# Reading a nanobody interface with CbiX, swap by swap

The target is the cobalamin biosynthesis protein CbiX from a Planctomycetota bacterium, possibly one domain of it: MLGILLVDHGSRRAEANAQLDDMAARVARLLPPGTPLATAHLDVCAPTIADGIAVLLARGCDELRVLLYFLSDGRHVREDIPGLVRAALAAHPQVRWSMGGALGPDDVLAQLMLARAGITPASSPP

The starting binder is a nanobody, numbered sequentially rather than by an antibody scheme: DVQLQASGGGSVQAGGSLRLSCVASQNLNDFFQLGWYRQVPGSQRERVALIQDRRPFYAGSVEGRFTISRDNAKNSIYLQMNNLKPEDSAVYYCRALDSNSYWGQGTQVTVSS

Backbone model:
Amino acid sequence: MLGILLVDHGSRRAEANAQLDDMAARVARLLPPGTPLATAHLDVCAPTIADGIAVLLARGCDELRVLLYFLSDGRHVREDIPGLVRAALAAHPQVRWSMGGALGPDDVLAQLMLARAGITPASSPP
Amino acid sequence: DVQLQASGGGSVQAGGSLRLSCVASQNLNDFFQLGWYRQVPGSQRERVALIQDRRPFYAGSVEGRFTISRDNAKNSIYLQMNNLKPEDSAVYYCRALDSNSYWGQGTQVTVSS
Repeated sequence: MLGILLVDHGSRRAEANAQLDDMAARVARLLPPGTPLATAHLDVCAPTIADGIAVLLARGCDELRVLLYFLSDGRHVREDIPGLVRAALAAHPQVRWSMGGALGPDDVLAQLMLARAGITPASSPP
Repeated sequence: DVQLQASGGGSVQAGGSLRLSCVASQNLNDFFQLGWYRQVPGSQRERVALIQDRRPFYAGSVEGRFTISRDNAKNSIYLQMNNLKPEDSAVYYCRALDSNSYWGQGTQVTVSS
């Protein structure tokens, strides 16, 4: 059974951590109903990546897909998150997992940035 | 349509305790996350506590003082608040998440020094 782990950096500001919860609801809306989903923070606060993985394992997931609420591929994305996932799964060698990339760069993200600034993108002929 | 009804707020002196309750209109197992948030006027809502599946997690500012729990038989979520401080004064909202986000109407907590 596939389980989804949505991860951000985490923040000392509790209102910032609530944004990941909002994104989780939006992601759940795009998945098949009943898909196991958990949120986690890389650092700073609970739930940690280990906490989120434990939630998904308790739901009977044997495949995990890690989604990143990160704008760019930095050290956290390339090294820290995979390291923490591997550590959390050390006692569960049969569980498969993979990780998506950072959000940017991407045309969808560029369009969102323009929309947030109230700028209509120029039309592109085919 | 999911409805959440929050209650249990009130006024208390610093060091006191309150227990908040939130009754859902459907089974709590339908949600992947349950939580309590709070808001002071002019600020954004902040996450105080949450449950993912059956595991509780807390903001650092309340850890050790607050306990989130659930009672599936009563479709209820609770927040036990001990050793309250004036900084805990806020409107407290329960929340439930599935593919949608549902909020309770809020309950006022006022802690006087």

The site on CbiX includes a helix bearing the acidic Asp21 and Asp22, a strand from Leu37 to His41, loops around Pro36 and Pro47, and a second helix presenting the nonpolar Ala54, Val55 and Ala58. The nanobody meets it with its three binding loops, CDR1 to CDR3, and with its framework, where Arg47 forms a salt bridge to target Asp21.

All structures here are models, and the effects on binding are estimates that no experiment has tested. Each mutant is built on and compared with the template, the best design so far. Swapped residues always belong to the binder, and the partners they touch to the target.

## The loops around the acidic helix

The first mutant changes phenylalanine 32 to isoleucine, glutamine 33 to tyrosine, phenylalanine 57 to leucine and serine 99 to glycine. In the template, Phe32 rests on target Ala24 and Leu37, Gln33 hydrogen-bonds to Asp21 and Thr39, Phe57 covers Ala46, Pro47 and Asp51, and Ser99 meets Arg29. Predicted affinity falls sharply. The model cannot place this binder reliably; losing both aromatic rings may matter, but no swap can be singled out.

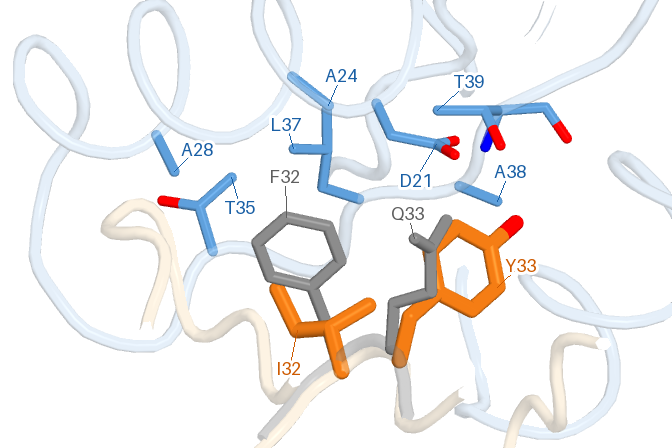
Glutamine 33 to tyrosine and phenylalanine 32 to isoleucine, overlaid on the template's pose near Asp21 and Leu37, with old side chains gray, new ones orange and target residues blue. In every panel, a dashed line is a polar contact in that particular model; only those that persist from model to model count as bonds in the text.

Next come glutamine 33 to leucine, arginine 54 to glycine, arginine 55 to phenylalanine and leucine 97 to alanine. Gln33 and Leu97 both touch target Asp21, Arg55 lies on Ala54 and Val55, and Arg54 has no stable partner. The mutant ranks far lower. Leu33 still reaches Asp21 but loses the hydrogen bonds, Phe55 meets Val55, and Ala97 only grazes Ala25. Thinner contact with the acidic helix could contribute, as could a glycine loosening CDR2.

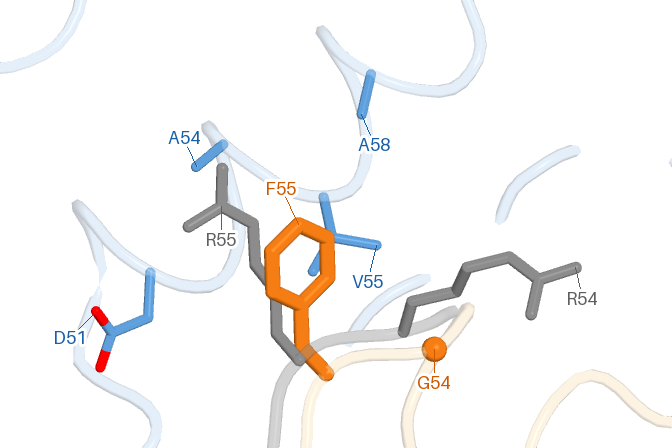
Arginine 55 to phenylalanine and arginine 54 to glycine, near target Ala54 and Val55.

Arginine 95 to serine alters a residue that forms a salt bridge with target Asp22. This swap is predicted to impair binding. Ser95 makes no lasting contact, and since nothing else is swapped, the lost charge pair is the likely cause.

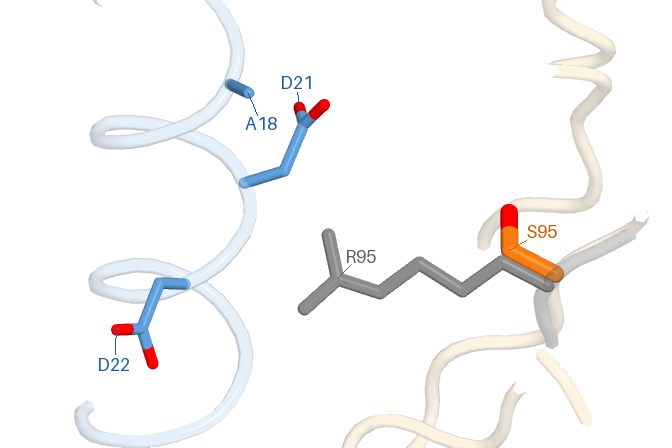
Arginine 95 to serine, beside target Asp21 and Asp22.

Another mutant combines glutamine 33 to leucine, arginine 55 to tyrosine, proline 56 to threonine and leucine 97 to alanine. Gln33 and Leu97 sit against target Asp21 and Arg55 against the second helix, while Pro56 has no regular partner. By the model, it is less likely to bind. Tyr55 keeps Ala54 and Val55, but Ala97 hardly reaches the target, and binder positions 33 and 52 both lose their hydrogen bonds to Thr39, which may explain the decline.

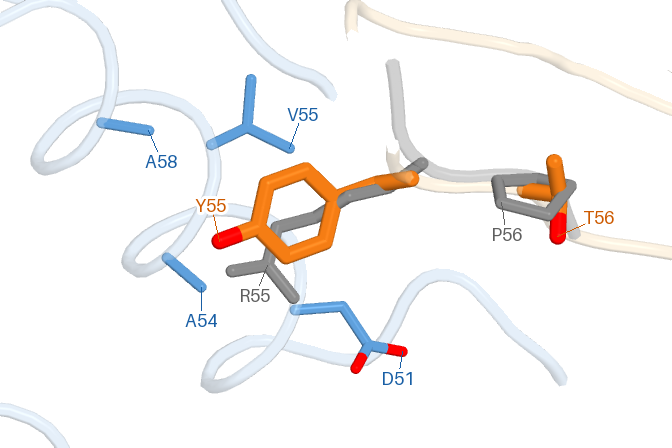
Arginine 55 to tyrosine and proline 56 to threonine, near target Ala54 and Val55.

Leucine 28 to isoleucine, asparagine 29 to aspartate, glutamine 33 to arginine and proline 56 to threonine follow. Of the old residues, only Gln33 engages the target, at Asp21 and Thr39. Predicted affinity drops steeply. Arg33 might be expected to pair with Asp21, yet it bonds to the backbone of Leu37, and binder Phe32 shifts away from Ala24. Arginine may simply be too long for this spot.

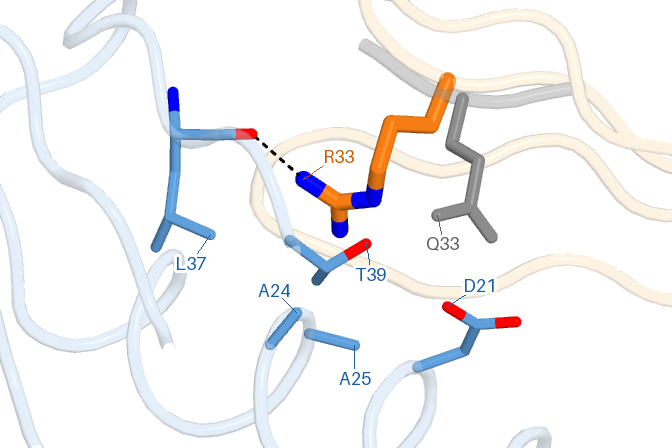
Glutamine 33 to arginine, among target Asp21, Leu37 and Thr39.

The next swaps are leucine 50 to alanine, phenylalanine 57 to arginine, aspartate 98 to glycine and serine 99 to arginine. Leu50 and Asp98 only brush the target, whereas Phe57 covers the Pro47 loop and Ser99 touches Arg29. The set is predicted to diminish binding greatly. No dependable pose emerges, so it is only a guess that trading a flat ring for a flexible, charged chain does the harm.

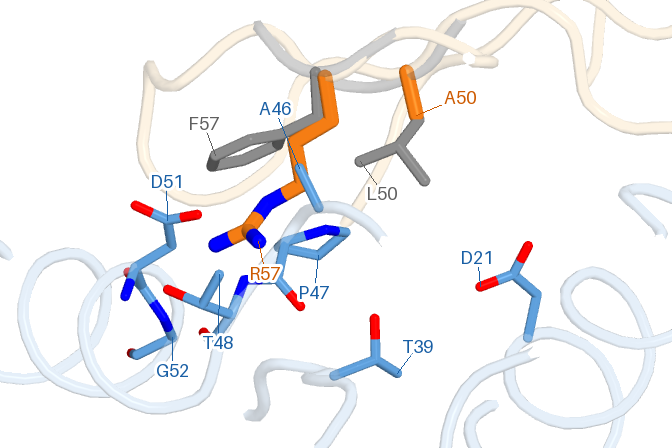
Phenylalanine 57 to arginine and leucine 50 to alanine, overlaid on the template's pose near target Pro47 and Asp51.

## CDR2, the strand and the second helix

Glutamine 52 to leucine is joined by arginine 55 to tyrosine, aspartate 98 to asparagine and serine 99 to asparagine. Gln52 hydrogen-bonds to target Thr39, Arg55 lies on the second helix, and Asp98 and Ser99 sit by Ala28 and Arg29. The ranking is essentially unchanged. Leu52 gives up its bonds but contacts Pro47 and Val55, Tyr55 reaches Ala58, and Asn99 bonds to the backbone of Ala28 and Leu31. Gains and losses may cancel, and the starting design remains the template.

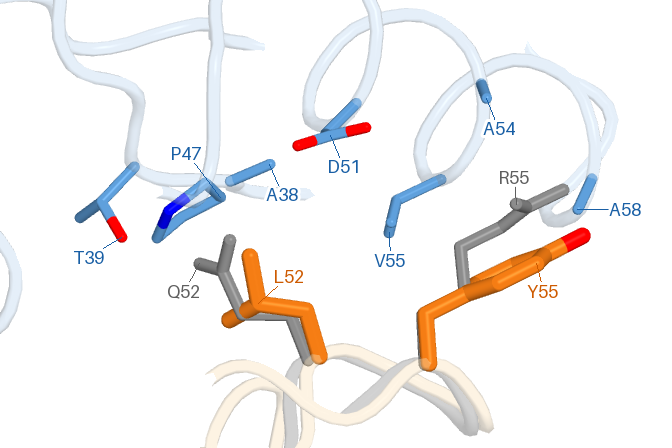
Glutamine 52 to leucine and arginine 55 to tyrosine, near target Thr39, Val55 and Ala58.

Arginine 55 to phenylalanine now appears alone, replacing the side chain that rests on target Ala54 and Val55. Predicted affinity rises, and this mutant becomes the template. Phe55 keeps both partners and adds Ala58, while binder Phe57 gains Val55. These small nonpolar side chains probably suit a ring better than a charged group. The same swap was part of an earlier mutant that ranked far lower, so a group's result can hide a useful member.

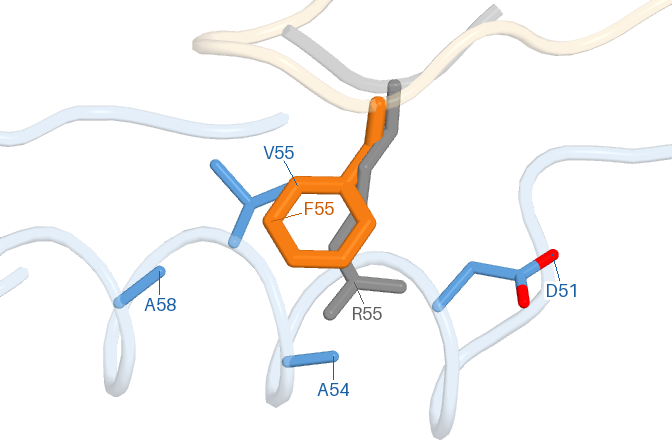
Arginine 55 to phenylalanine, against target Ala54, Val55 and Ala58.

The new template receives leucine 50 to phenylalanine, phenylalanine 57 to tyrosine, aspartate 98 to asparagine and serine 99 to arginine. Phe57 spans target Ala46, Pro47, Asp51 and Val55, Ser99 meets Arg29, and the other two make glancing contact. The model finds this mutant much less likely to bind. Phe50 and Tyr57 both press on Pro47 and Arg99 spreads to Ala28 and Pro33, but binder Gln33 and Arg47 lose hydrogen bonds. Crowding near Pro47 may outweigh the added contacts.

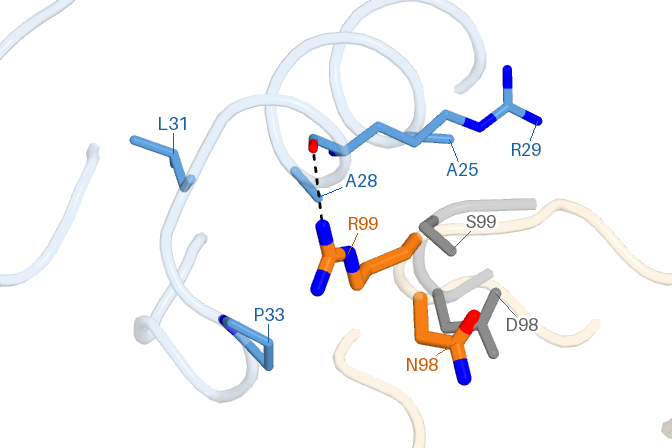
Serine 99 to arginine and aspartate 98 to asparagine, near target Ala28, Arg29 and Pro33.

Phenylalanine 57 to leucine, leucine 97 to valine and asparagine 100 to tyrosine come together. The old residues touch the target's Pro47 loop, Asp21 and Arg29, respectively. The combination is predicted to impair binding severely. Without a trustworthy pose, contacts cannot explain this, although Phe57 is again among the residues replaced.

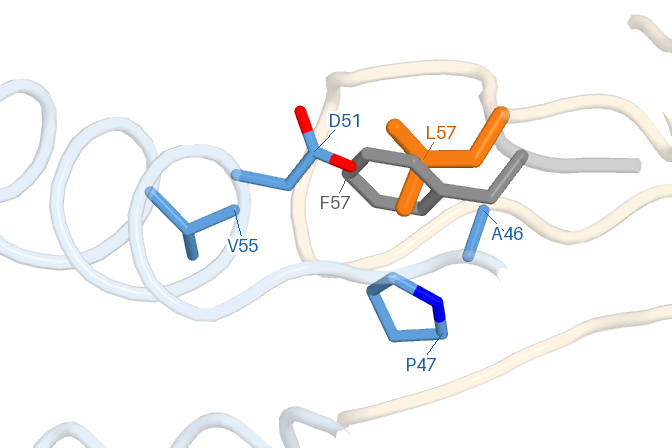
Phenylalanine 57 to leucine, with target Ala46, Pro47, Asp51 and Val55.

Aspartate 53 to alanine changes a residue lying against target Arg59. Predicted affinity holds about level, and the template is kept. Ala53 still touches Arg59, suggesting that the negative charge contributes little despite its positive neighbor.

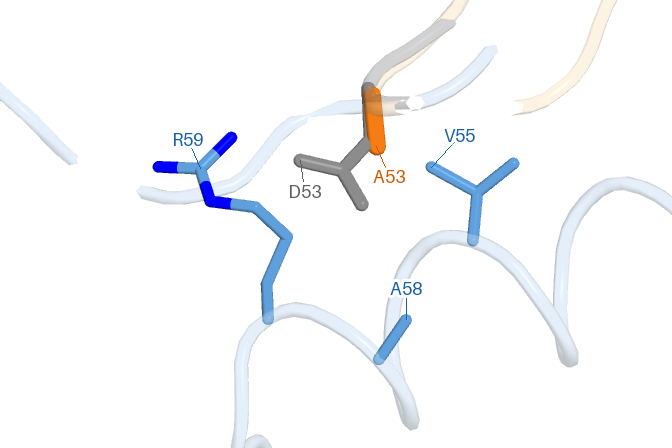
Aspartate 53 to alanine, beside target Val55, Ala58 and Arg59.

## CDR1 and the rim of the site

One mutant brings phenylalanine 32 to tryptophan, glutamine 33 to leucine and aspartate 98 to tyrosine. Phe32 sits on target Ala24, Ala25 and Leu37, Gln33 bonds to Asp21 and Thr39, and Asp98 skims Ala25 and Ala28. Together the swaps are predicted to boost binding, and all three enter the template. Trp32 lies along Gly34, Thr35 and Pro36, bonds to the Thr35 backbone and reaches Arg59. Tyr98 bonds to the Gly34 backbone, while Leu33 stays against Asp21. Large rings that can donate hydrogen bonds plausibly suit this loop's accessible backbone, though the credit cannot be divided among the swaps.

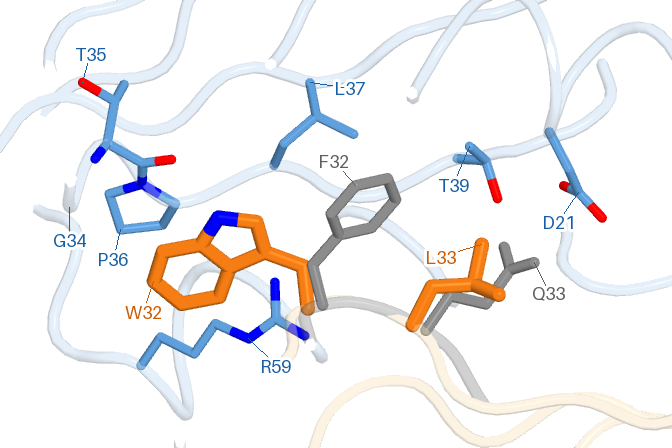
Phenylalanine 32 to tryptophan and glutamine 33 to leucine, near target Asp21, Thr35 and Pro36.

Asparagine 29 to aspartate, by itself, affects a residue with no persistent target contact. The mutant ranks lower. Asp29 has no partner either, so the contacts offer no explanation.

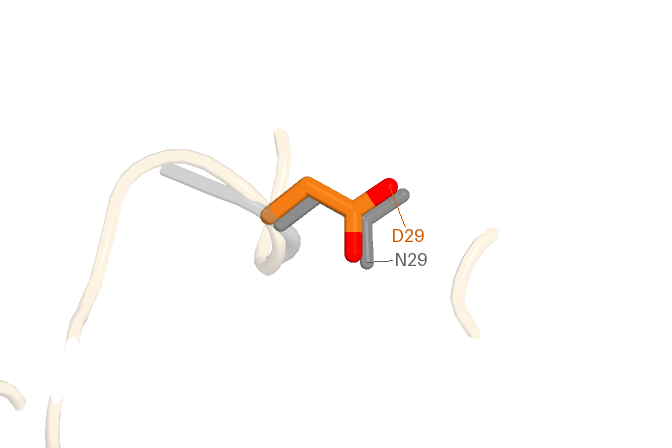
Asparagine 29 to aspartate, with no target residue near enough to draw.

Leucine 50 to proline, aspartate 53 to leucine, phenylalanine 57 to tyrosine and serine 99 to isoleucine are then combined. In this template, Leu50 and Phe57 touch target Pro47, Asp53 touches Arg59, and Ser99 is only loosely engaged. Predicted affinity falls a long way. Leu53 meets Ala58 and Ile99 meets Arg29, but Pro50 loses contact, Tyr57 loses Asp51, and binder Trp32 slips off Gly34 and Thr35. Proline may distort the base of CDR2, though the other swaps could share the blame.

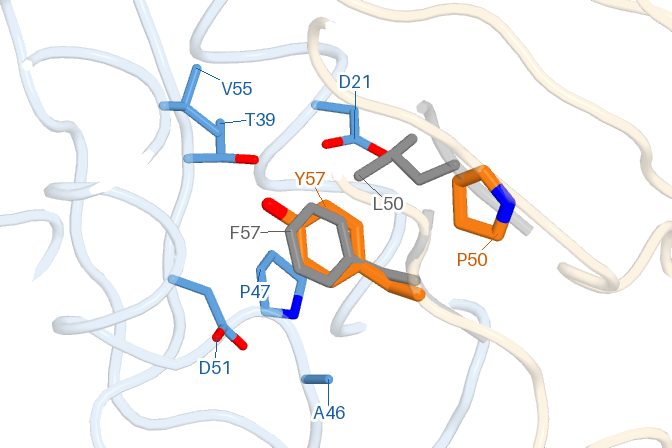
Phenylalanine 57 to tyrosine and leucine 50 to proline, near target Ala46, Pro47 and Asp51.

Asparagine 29 to aspartate returns with aspartate 53 to alanine and proline 56 to serine. Only Asp53 has a target partner, Arg59. By the model, this mutant is about as likely to bind as the template, which stays. Ala53 preserves that contact and the other two remain off the target, consistent with little net effect.

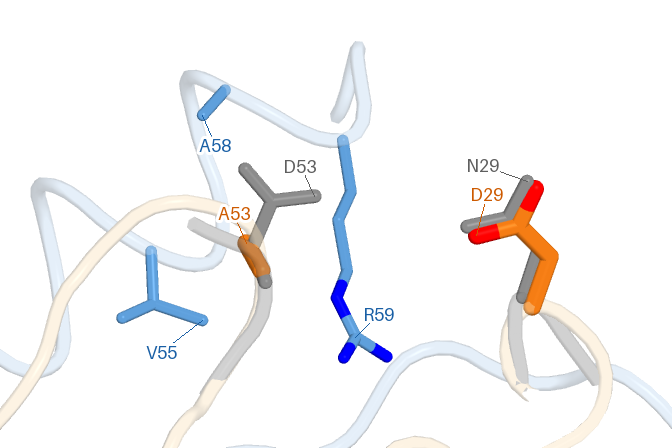
Aspartate 53 to alanine and asparagine 29 to aspartate, with target Val55, Ala58 and Arg59.

A related mutant carries leucine 28 to isoleucine, asparagine 29 to aspartate and leucine 97 to alanine. Leu97 now rests on target Ala24 and Ala25; the others lack steady partners. It ranks about the same and is not carried forward. Ala97 loses contact and binder Trp32 leaves Gly34 and Thr35 while gaining Ala24, so it is unclear from the contacts why the ranking holds.

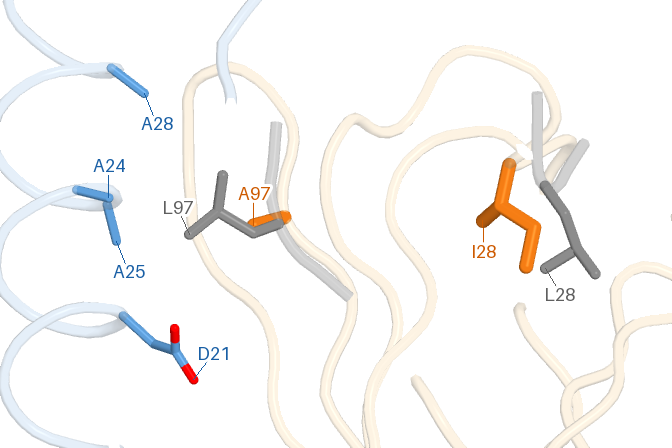
Leucine 97 to alanine and leucine 28 to isoleucine, with target Ala24 and Ala25.

Leucine 28 to isoleucine is also tried with asparagine 29 to aspartate, aspartate 53 to alanine and proline 56 to serine. Again, only Asp53 touches the target, at Arg59. This mutant ranks higher and becomes the template. Ala53 contacts Val55 as well as Arg59, while the other three stay clear of the target. The same set without Ile28 made no appreciable difference, so Ile28 seems to help in this combination, perhaps by shaping CDR1; it has no target contact to account for the gain.

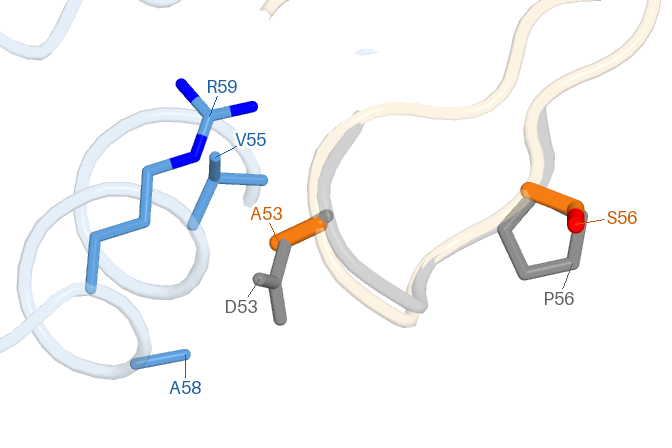
Aspartate 53 to alanine and proline 56 to serine, near target Val55 and Arg59.

## The whole interface

That mutant is the best design overall, with predicted affinity far above the start. It carries Ile28, Asp29, Trp32, Leu33, Ala53, Phe55, Ser56 and Tyr98.

Its sequence is: DVQLQASGGGSVQAGGSLRLSCVASQNIDDFWLLGWYRQVPGSQRERVALIQARFSFYAGSVEGRFTISRDNAKNSIYLQMNNLKPEDSAVYYCRALYSNSYWGQGTQVTVSS

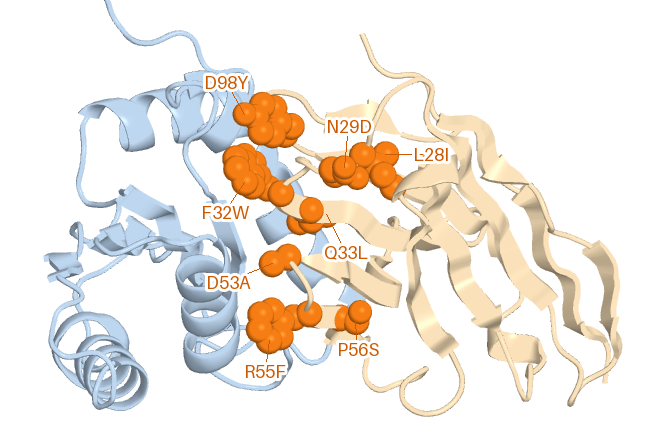
The final complex, with the target pale blue, the binder pale orange and side chains that differ from the start as orange spheres.

Against the target's acidic helix, the predictions favor well-placed positive charge. Binder Arg95 pairs with Asp22, and replacing it with serine lowers predicted affinity. Framework Arg47 and Tyr37 engage Asp21, although neither is varied here. Along the strand, binder Gln52 supplies hydrogen bonds to Thr39, though leucine is tolerated in one combination.

Elsewhere the predictions favor aromatic rings. Binder Phe55 on the nonpolar face of the second helix has the clearest support, and nearby position 53 needs no more than alanine. Trp32 and Tyr98 on the target's Gly34 to Pro36 loop are favored as a package with Leu33. Phe57 over target Pro47 looks worth keeping, since every mutant replacing it ranks far lower, though always with other swaps present.

With that same caveat, the predictions argue against arginine or tyrosine at binder position 33, glycine at 54, and alanine, phenylalanine or proline in place of Leu50. Swaps away from the contact surface are best judged in combination: Asp29 alone diminishes predicted binding, yet it belongs to the highest-ranked design.